The target is a winged helix family transcriptional regulator from Actinomycetes, or possibly one domain of it, and the starting design is an 82-residue helical minibinder. All structures and binding effects described here are computed estimates that experiments have yet to confirm.

Target sequence: MIKVQEISIDPSTRRAWRAGEEITLSRKEFDLVHALITRAGDIVTRDELMREVWHTSFWTSSKTIDVHLGWVRRKLGDDSRRPHLITTIRGKGLRFEKSSPAA

Starting design: SVSAKELRDYGFVIKDVFEDYGLDLQPLVKEHNRLVRKGKVDFKEINKFIRKLKKLVKKQRPDIAAEVSRMIEEAEVVVILN

Modelled complex:
């Protein structure tokens, strides 16, 4: 069980919860969250995500990351305009935040 | 118009979605590949292809068709319409 902020995941069962309520993630949505939350506080690059989630070394497009990020944010209750869980670091990658930004 | 790159990127996302939901994209693979080979495709042709995608989902899995159709449209916004 991995827990950061209100999000918990269990990699062995591929189950996820938001504030104690179970949520259903697709296979790719779970893998995206898993890759980020295990490295909470660190930037995970788009190249790393394509390799680890989509298992590709030379795909020229990472737009699938942006599509899945939008779906993940909705399911996790993350505000895409002012996210508290997953931050886009322009030109670098994505970061699962260890704690909510100051209000 | 829609470029070959945008169509390939869109096809990649749609393939992901179909695989995740146990849906069969095979009936539309030849048409997708034809559109990519054209190099540029107008929005009328893309809209027709998207309608065929939604129809295929409804035929195969009517129980989840509304959800998957929404995902198809959201993927279009991100990848094609920006």
């Amino acid at each position: 069980m991995i827990k950061v902020q209100e999000i918990s995941i269990d990699p062995s069962t591929r189950r996820a919860w938001r504030a104690g309520e179970e949520i259903t993630l697709s296979r790719k949505e779970f893998d995206l969250v898993h890759a980020l939350i295990t490295r909470a506080g660190d930037i995970v690059t788009r190249d790393e995500l394509m390799r680890e989630v989509w298992h590709t070394s030379f795909w020229t497009s990472s737009k699938t990351i942006d599509v899945h990020l939008g779906w993940v944010r909705r399911k996790l209750g993350d505000d895409s305009r002012r996210p508290h869980l997953i931050t886009t670091i322009r030109g670098k990658g994505l970061r699962f935040e260890k704690s909510s930004p100051a209000a | 118009s829609v470029s070959a790159k945008e169509l390939r990127d869109y096809g990649f996302v749609i393939k992901d979605v179909f695989e995740d939901y146990g849906l069969d994209l095979q009936p539309l693979v030849k048409e997708h590949n034809r559109l990519v080979r054209k190099g540029k495709v107008d929005f009328k042709e893309i809209n027709k292809f998207i309608r065929k995608l939604k129809k295929l989902v409804k035929k195969q899995r009517p129980d989840i068709a509304a959800e998957v159709s929404r995902m198809i449209e959201e993927a279009e916004v991100v990848v094609i319409l920006n």

The binder meets the target with its first and fourth helices. On helix 1, Phe12 rests against target Trp54, Trp59 and Thr64, Val13 against Thr64 and Val67, and Val17 against Trp71. Binder Asp9 hydrogen-bonds to target Ser61, Asp20 lies by Ser26, and Asp16 forms a salt bridge with Lys28 and a hydrogen bond with Trp54. On helix 4, Met71 and Glu74 meet target Trp71, while Val78 and Val79 cover Lys63, Asp66 and Val67. Target Arg74 pairs with binder Glu74 but also lies near the like charge of binder Arg70.

Edits always refer to the binder. Each mutant is made from, and compared with, the best design so far, called the parent.

## Mutant 1: Val13Gly

The Val13Gly mutant's affinity for the target is estimated to be far lower than that of the parent. Val13, on helix 1, normally fits against target Thr64 and Val67, and the mutant cannot be placed reliably on the target. Glycine removes that nonpolar surface and makes a helix more flexible, either of which could account for the loss.

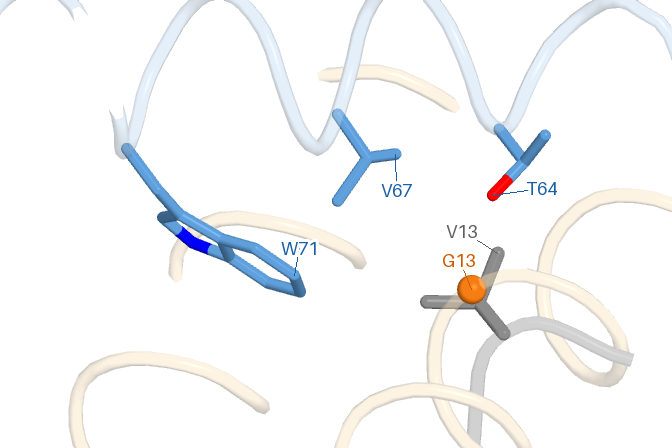
Val13Gly beside target Thr64, Val67 and Trp71, with the old side chain in gray, the new one in orange and target residues in blue. Only one of the repeated predictions is pictured each time, with dashes for its possible hydrogen bonds; only those that persist from model to model count as bonds in the text.

## Mutant 2: Asp16Asn+Ala75Leu

The predicted affinity conferred by Asp16Asn+Ala75Leu trails the parent's by a wide margin, and no dependable binding geometry emerges. Asparagine lacks the charge with which Asp16 pairs with target Lys28. On helix 4, Ala75 only grazes target Val67 and Trp71, but leucine may need more room than that gap offers. Either edit could be responsible.

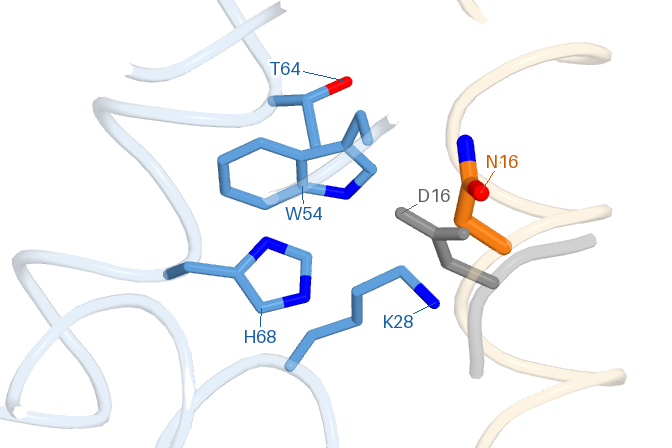
Asp16Asn with target Lys28, Trp54, Thr64 and His68.

## Mutant 3: Val13Phe+Asp20Asn

With Val13Phe+Asp20Asn, computed affinity decreases sharply. The model no longer settles on a bound position, so the new contacts are unknown. An aromatic ring may be too large for the space Val13 occupies against target Thr64 and Val67. The other edit neutralizes the residue beside target Ser26, and its share of the loss cannot be separated.

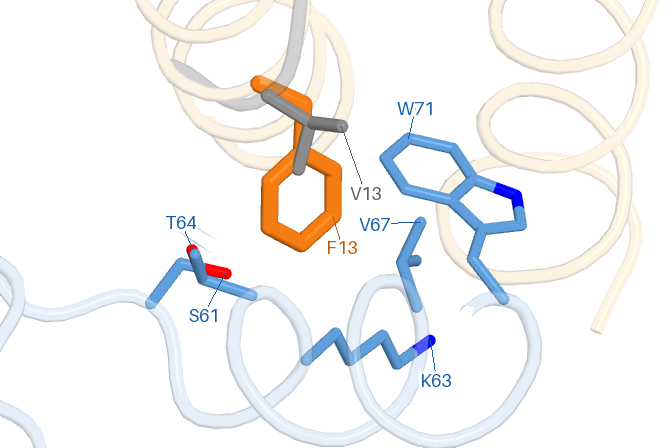
Val13Phe with target Ser61, Lys63, Thr64, Val67 and Trp71.

## Mutant 4: Phe12Tyr+Glu74Gly

The Phe12Tyr+Glu74Gly mutant is estimated to bind much more weakly than the parent, and its placement is uncertain. Tyrosine adds a hydroxyl to a ring nestled among target Trp54, Trp59 and Thr64. Glycine removes the carboxylate through which Glu74 hydrogen-bonds to target Trp71 and pairs with Arg74, and it may also loosen helix 4. Both are plausible costs.

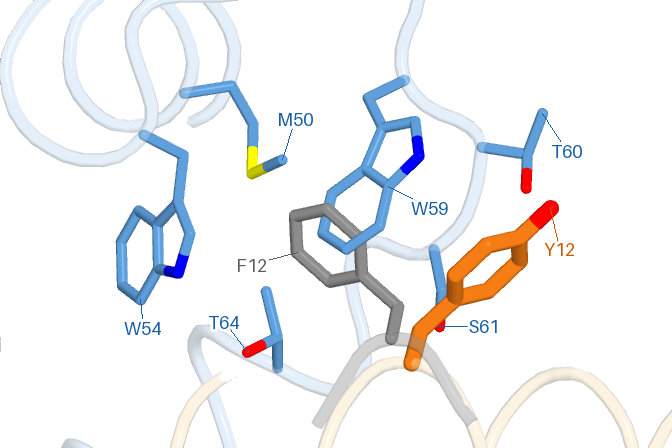
Phe12Tyr with target Met50, Trp54, Trp59 and Thr64.

## Mutant 5: Met71Ile+Asn82Gln

The modelled affinity of Met71Ile+Asn82Gln falls far short of the parent's, with no trustworthy complex to inspect. Flexible Met71 lies against target Trp71, and the stiffer, β-branched isoleucine may follow that ring less well. Asn82, at the end of the chain, only brushes target Lys63. This makes position 71 the likelier cause, although it is not tested alone.

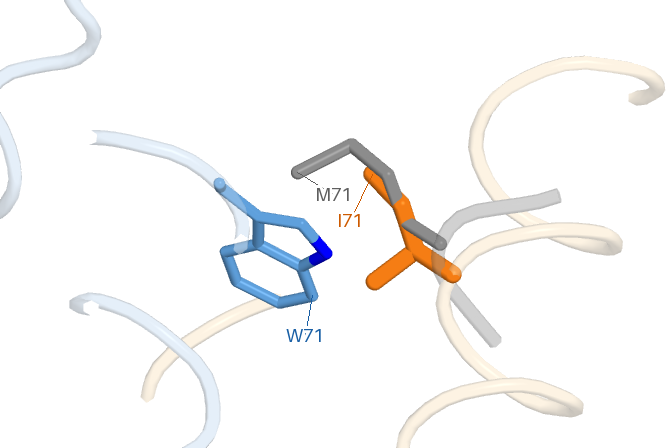
Met71Ile beside target Trp71.

## Mutant 6: Val79Glu

Val79Glu greatly decreases the expected affinity. Val79, on helix 4, leans on target Lys63 and hydrogen-bonds to it through the backbone, whereas the mutant finds no convincing way to dock. Glutamate might seem a natural partner for lysine, but the result suggests that this position needs nonpolar contact more than an opposite charge.

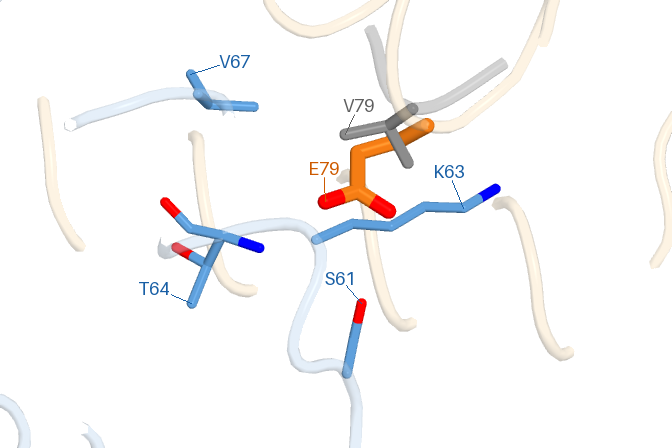
Val79Glu with target Ser61, Lys63, Thr64 and Val67.

## Mutant 7: Ala75Val

The Ala75Val mutant's affinity is estimated to be higher than that of the parent. Where alanine only skims target Val67 and Trp71, valine sits firmly against Trp71. Its extra methyl groups probably fill a small gap, with less bulk than the leucine of mutant 2. Elsewhere, binder Phe12 gains contact with target Met50, and binder Asp20 leaves Ser26. This mutant becomes the parent.

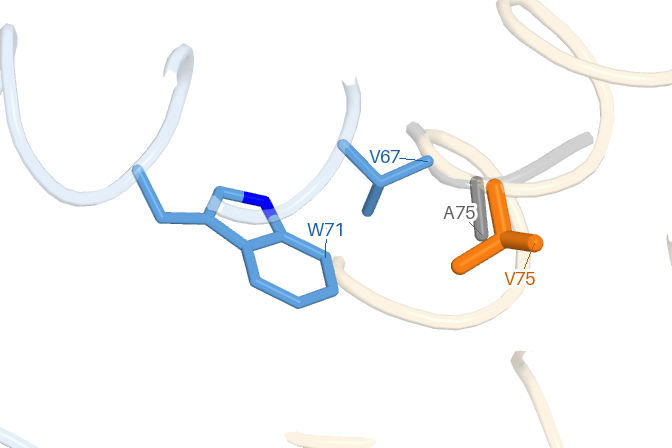
Ala75Val with target Val67 and Trp71.

## Mutant 8: Phe12Leu+Lys15Phe

The predicted affinity conferred by Phe12Leu+Lys15Phe exceeds the parent's. Leu12 gives up the phenylalanine's contacts with target Met50, Trp54 and Thr64 and lies against Thr60 in the neighboring loop. Position 15, also on helix 1, has no lasting target contact before or after.

Binder Asp9 gains a salt bridge with target Lys63, and binder Val13 also reaches that lysine, while Asp16 loses its bridge to target Lys28. Helix 1 appears to settle differently, though neither edit can be credited alone. Both are carried forward.

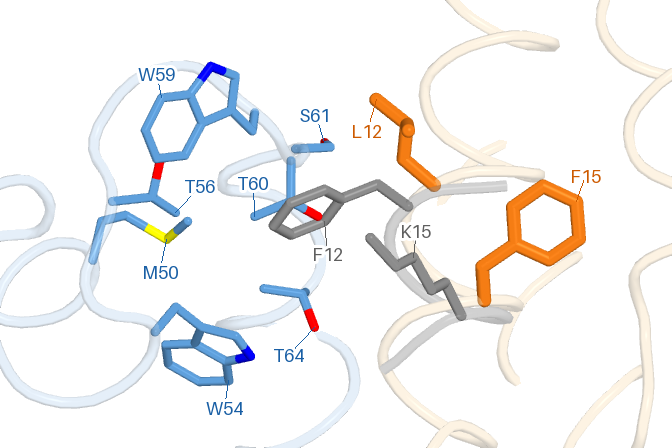
Phe12Leu+Lys15Phe with target Met50, Trp54, Trp59, Thr60 and Thr64.

## Mutant 9: Tyr21Arg+Arg37Lys

Computed affinity decreases steeply with Tyr21Arg+Arg37Lys. Tyr21, on helix 1, has no regular partner on the target, and the arginine merely grazes Ser26. Position 37, on helix 2, makes no consistent contact with either side chain. Binder Asp16 and Asp20 gain salt bridges with target Lys28, but the Asp9 bridge and Val13 contact with target Lys63 disappear. That exchange may be unfavorable, though its cause is unclear.

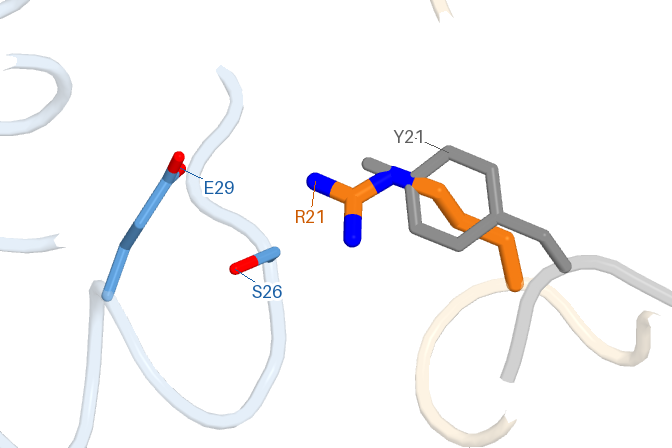
Tyr21Arg with target Ser26 and Glu29.

## Mutant 10: Tyr21Arg+Arg34Lys

The Tyr21Arg+Arg34Lys mutant's affinity is estimated to be far below that of the parent. Arg21 again only brushes target Ser26, and position 34 on helix 2 holds no steady contact as arginine or lysine. Binder Asp16 regains its bridge to target Lys28, while binder Val13 parts from Lys63 and Val78 from Asp66. Contacts at the edited positions do not explain so large a drop.

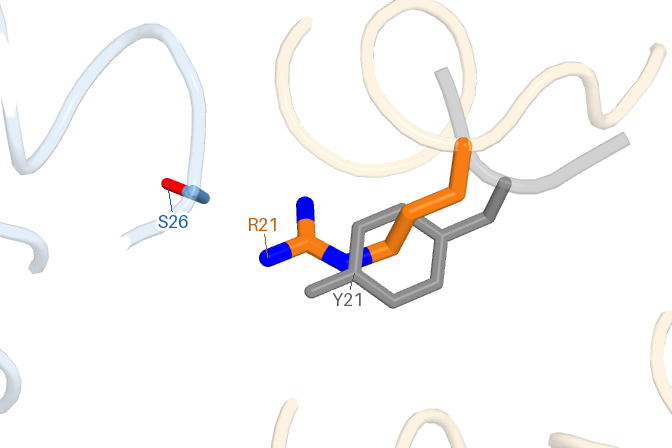
Tyr21Arg beside target Ser26.

## Mutant 11: Asp16Val+Val75Ala

The modelled affinity of Asp16Val+Val75Ala lags far behind the parent's. In this parent, Asp16 hydrogen-bonds to target Trp54 and Thr64. The valine side chain cannot do so and makes only glancing contact with target Lys28. Ala75 keeps target Val67 but loses Trp71, undoing the edit of mutant 7.

Binder Asp9 also loses its bridge to target Lys63. New contacts from binder Val13 to target Trp71 and binder Glu67 to target Arg74 evidently do not compensate, and both edits probably contribute to the loss.

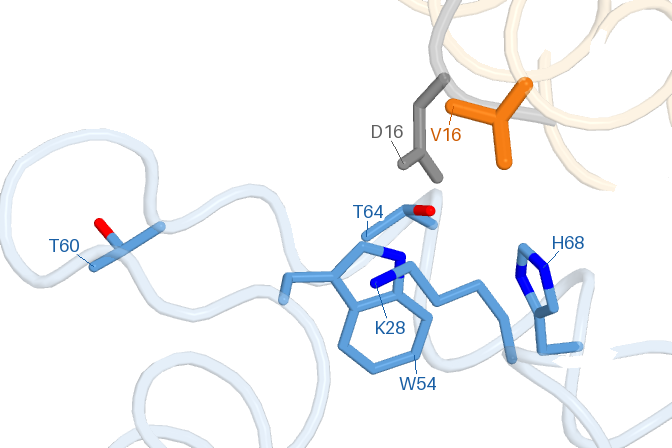
Asp16Val with target Lys28, Trp54, Thr60, Thr64 and His68.

## Mutant 12: Glu6Asn+Asn33Leu

Glu6Asn+Asn33Leu increases the expected affinity. Glu6, early in helix 1, has no stable target contact, whereas the shorter, neutral asparagine hydrogen-bonds to target Lys63. Position 33 on helix 2 shows no persistent contact in either form. Binder Asp16 recovers its bridge to target Lys28, and Val13 loses contact with target Lys63 and Val67. The new hydrogen bond is a plausible source of the gain, but leucine's preference for helices could also help. Both edits enter the parent.

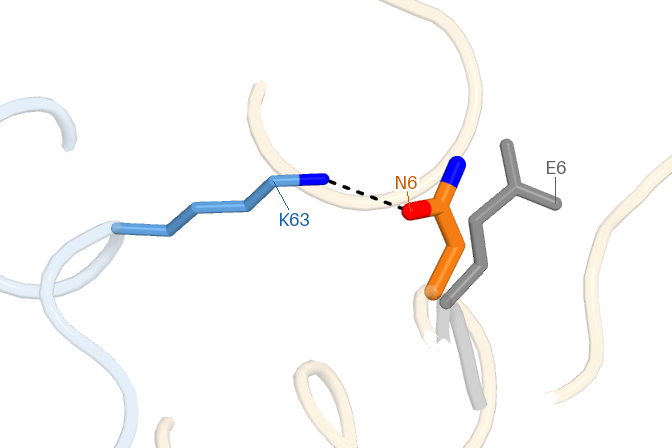
Glu6Asn beside target Lys63.

## Mutant 13: Ile46Leu

The Ile46Leu mutant's affinity is estimated to be lower than that of the parent. Neither side chain at this helix 3 position engages the target, and binder Val13 even regains contact with target Val67. The interface does not explain the decline, which may reflect altered packing within the binder.

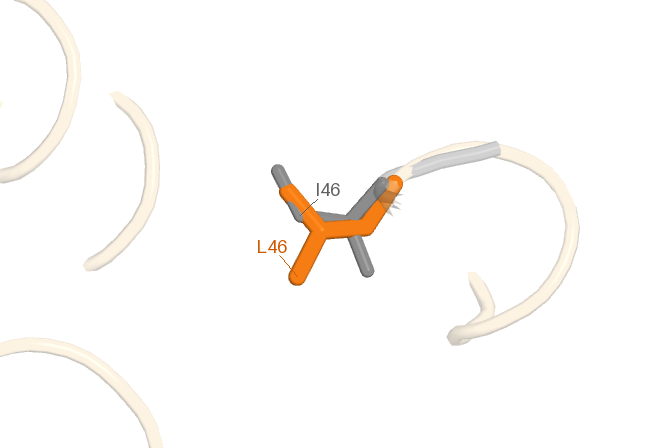
Ile46Leu, with no target residue close enough to be drawn.

## Mutant 14: Tyr21Arg

The predicted affinity conferred by Tyr21Arg surpasses the parent's. The tyrosine only skirts target Ser26, but arginine forms a salt bridge with Glu29 and lies against Trp71, a setting suited to a long side chain with a positive tip. Binder Asp20 gains a hydrogen bond to target Ser26, and Val13 contacts both Lys63 and Val67. Binder Asp9 loses its hydrogen bond to target Ser61, and Glu19 its bridge to Lys28. The edit is kept.

In mutants 9 and 10, the same arginine forms no bridge to Glu29. Those carry a second edit and lack Asn6 and Leu33, so its value appears to depend on the surrounding sequence.

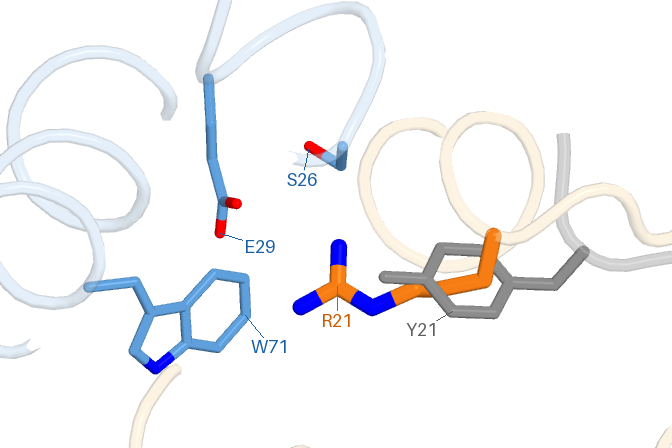
Tyr21Arg with target Ser26, Glu29 and Trp71.

## Mutant 15: Val13Asn

With Val13Asn, computed affinity decreases drastically, and the bound arrangement becomes uncertain. Val13 is now tucked against target Lys63, Thr64 and Val67. Asparagine is similar in size but polar, and burying its amide there without suitable hydrogen-bond partners is probably costly.

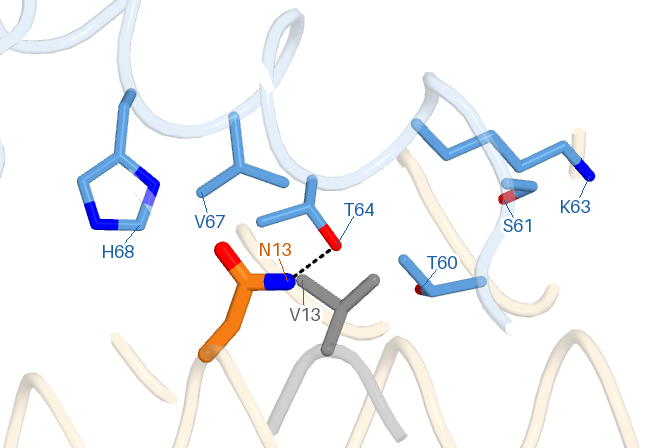
Val13Asn with target Ser61, Lys63, Thr64, Val67 and His68.

## Mutant 16: Val13Leu

The Val13Leu mutant is estimated to bind far more weakly than the parent. Leucine retains target Lys63 and Thr64 but loses Val67. At the nearby loop, binder Leu12 loses its backbone hydrogen bond to target Thr60, and binder His32 releases Trp59. Binder Arg21 also comes near the like-charged target Lys75. The longer side chain seems to displace the binder, suggesting that position 13 requires valine's shape as well as its nonpolar character.

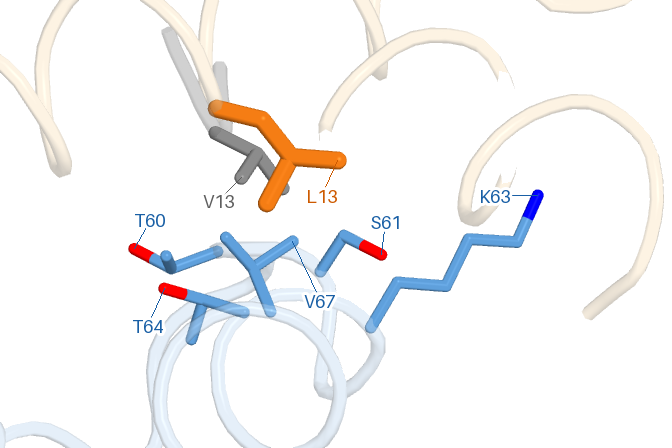
Val13Leu with target Thr60, Ser61, Lys63, Thr64 and Val67.

## The resulting design

The best design overall is mutant 14, which carries Glu6Asn+Phe12Leu+Lys15Phe+Tyr21Arg+Asn33Leu+Ala75Val. Its predicted affinity is far higher than that of the starting design, and its interface is modelled with confidence. Helix 2 now takes part, with His32, Leu33 and Val36 gathered against target Trp59.

Final design: SVSAKNLRDYGLVIFDVFEDRGLDLQPLVKEHLRLVRKGKVDFKEINKFIRKLKKLVKKQRPDIAAEVSRMIEEVEVVVILN

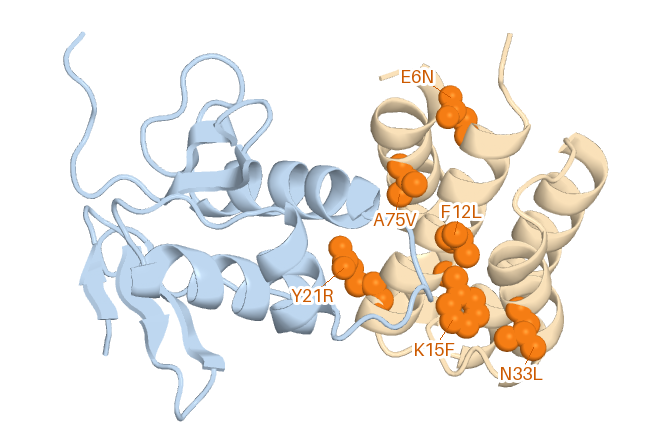
The whole final complex, with the target in pale blue, the binder in pale orange and the side chains that differ from the start as orange spheres.

## What the target wants from a binder

The predictions favor compact nonpolar side chains along the target helix bearing Lys63, Thr64, Val67 and Trp71. Binder Val13 is the clearest case, since every mutant with a smaller, larger or polar replacement fares much worse. Valine is preferred to alanine at binder position 75 and to glutamate at 79, and Val17 and Val78 complete this surface. At the target's Trp59–Thr60 loop, the favored design presents Leu12 and the helix 2 residues.

Around this core, the predictions favor well-placed polar groups on the binder: Asn6 and Asp9 for target Lys63, Asp16 for Trp54 and Thr64, Asp20 for Ser26, and Glu74 for Trp71 and Arg74. Arginine is favored at position 21 when it can reach target Glu29. Most of the other polar assignments rest on modelled contacts and paired edits, so they are less certain.

The predictions argue against changing position 13, placing a negative charge at 79 and, more tentatively, removing the carboxylates at 16 or 74. They also caution against assuming that an added salt bridge to target Lys28 ensures a gain, or that a conservative edit away from the interface is harmless.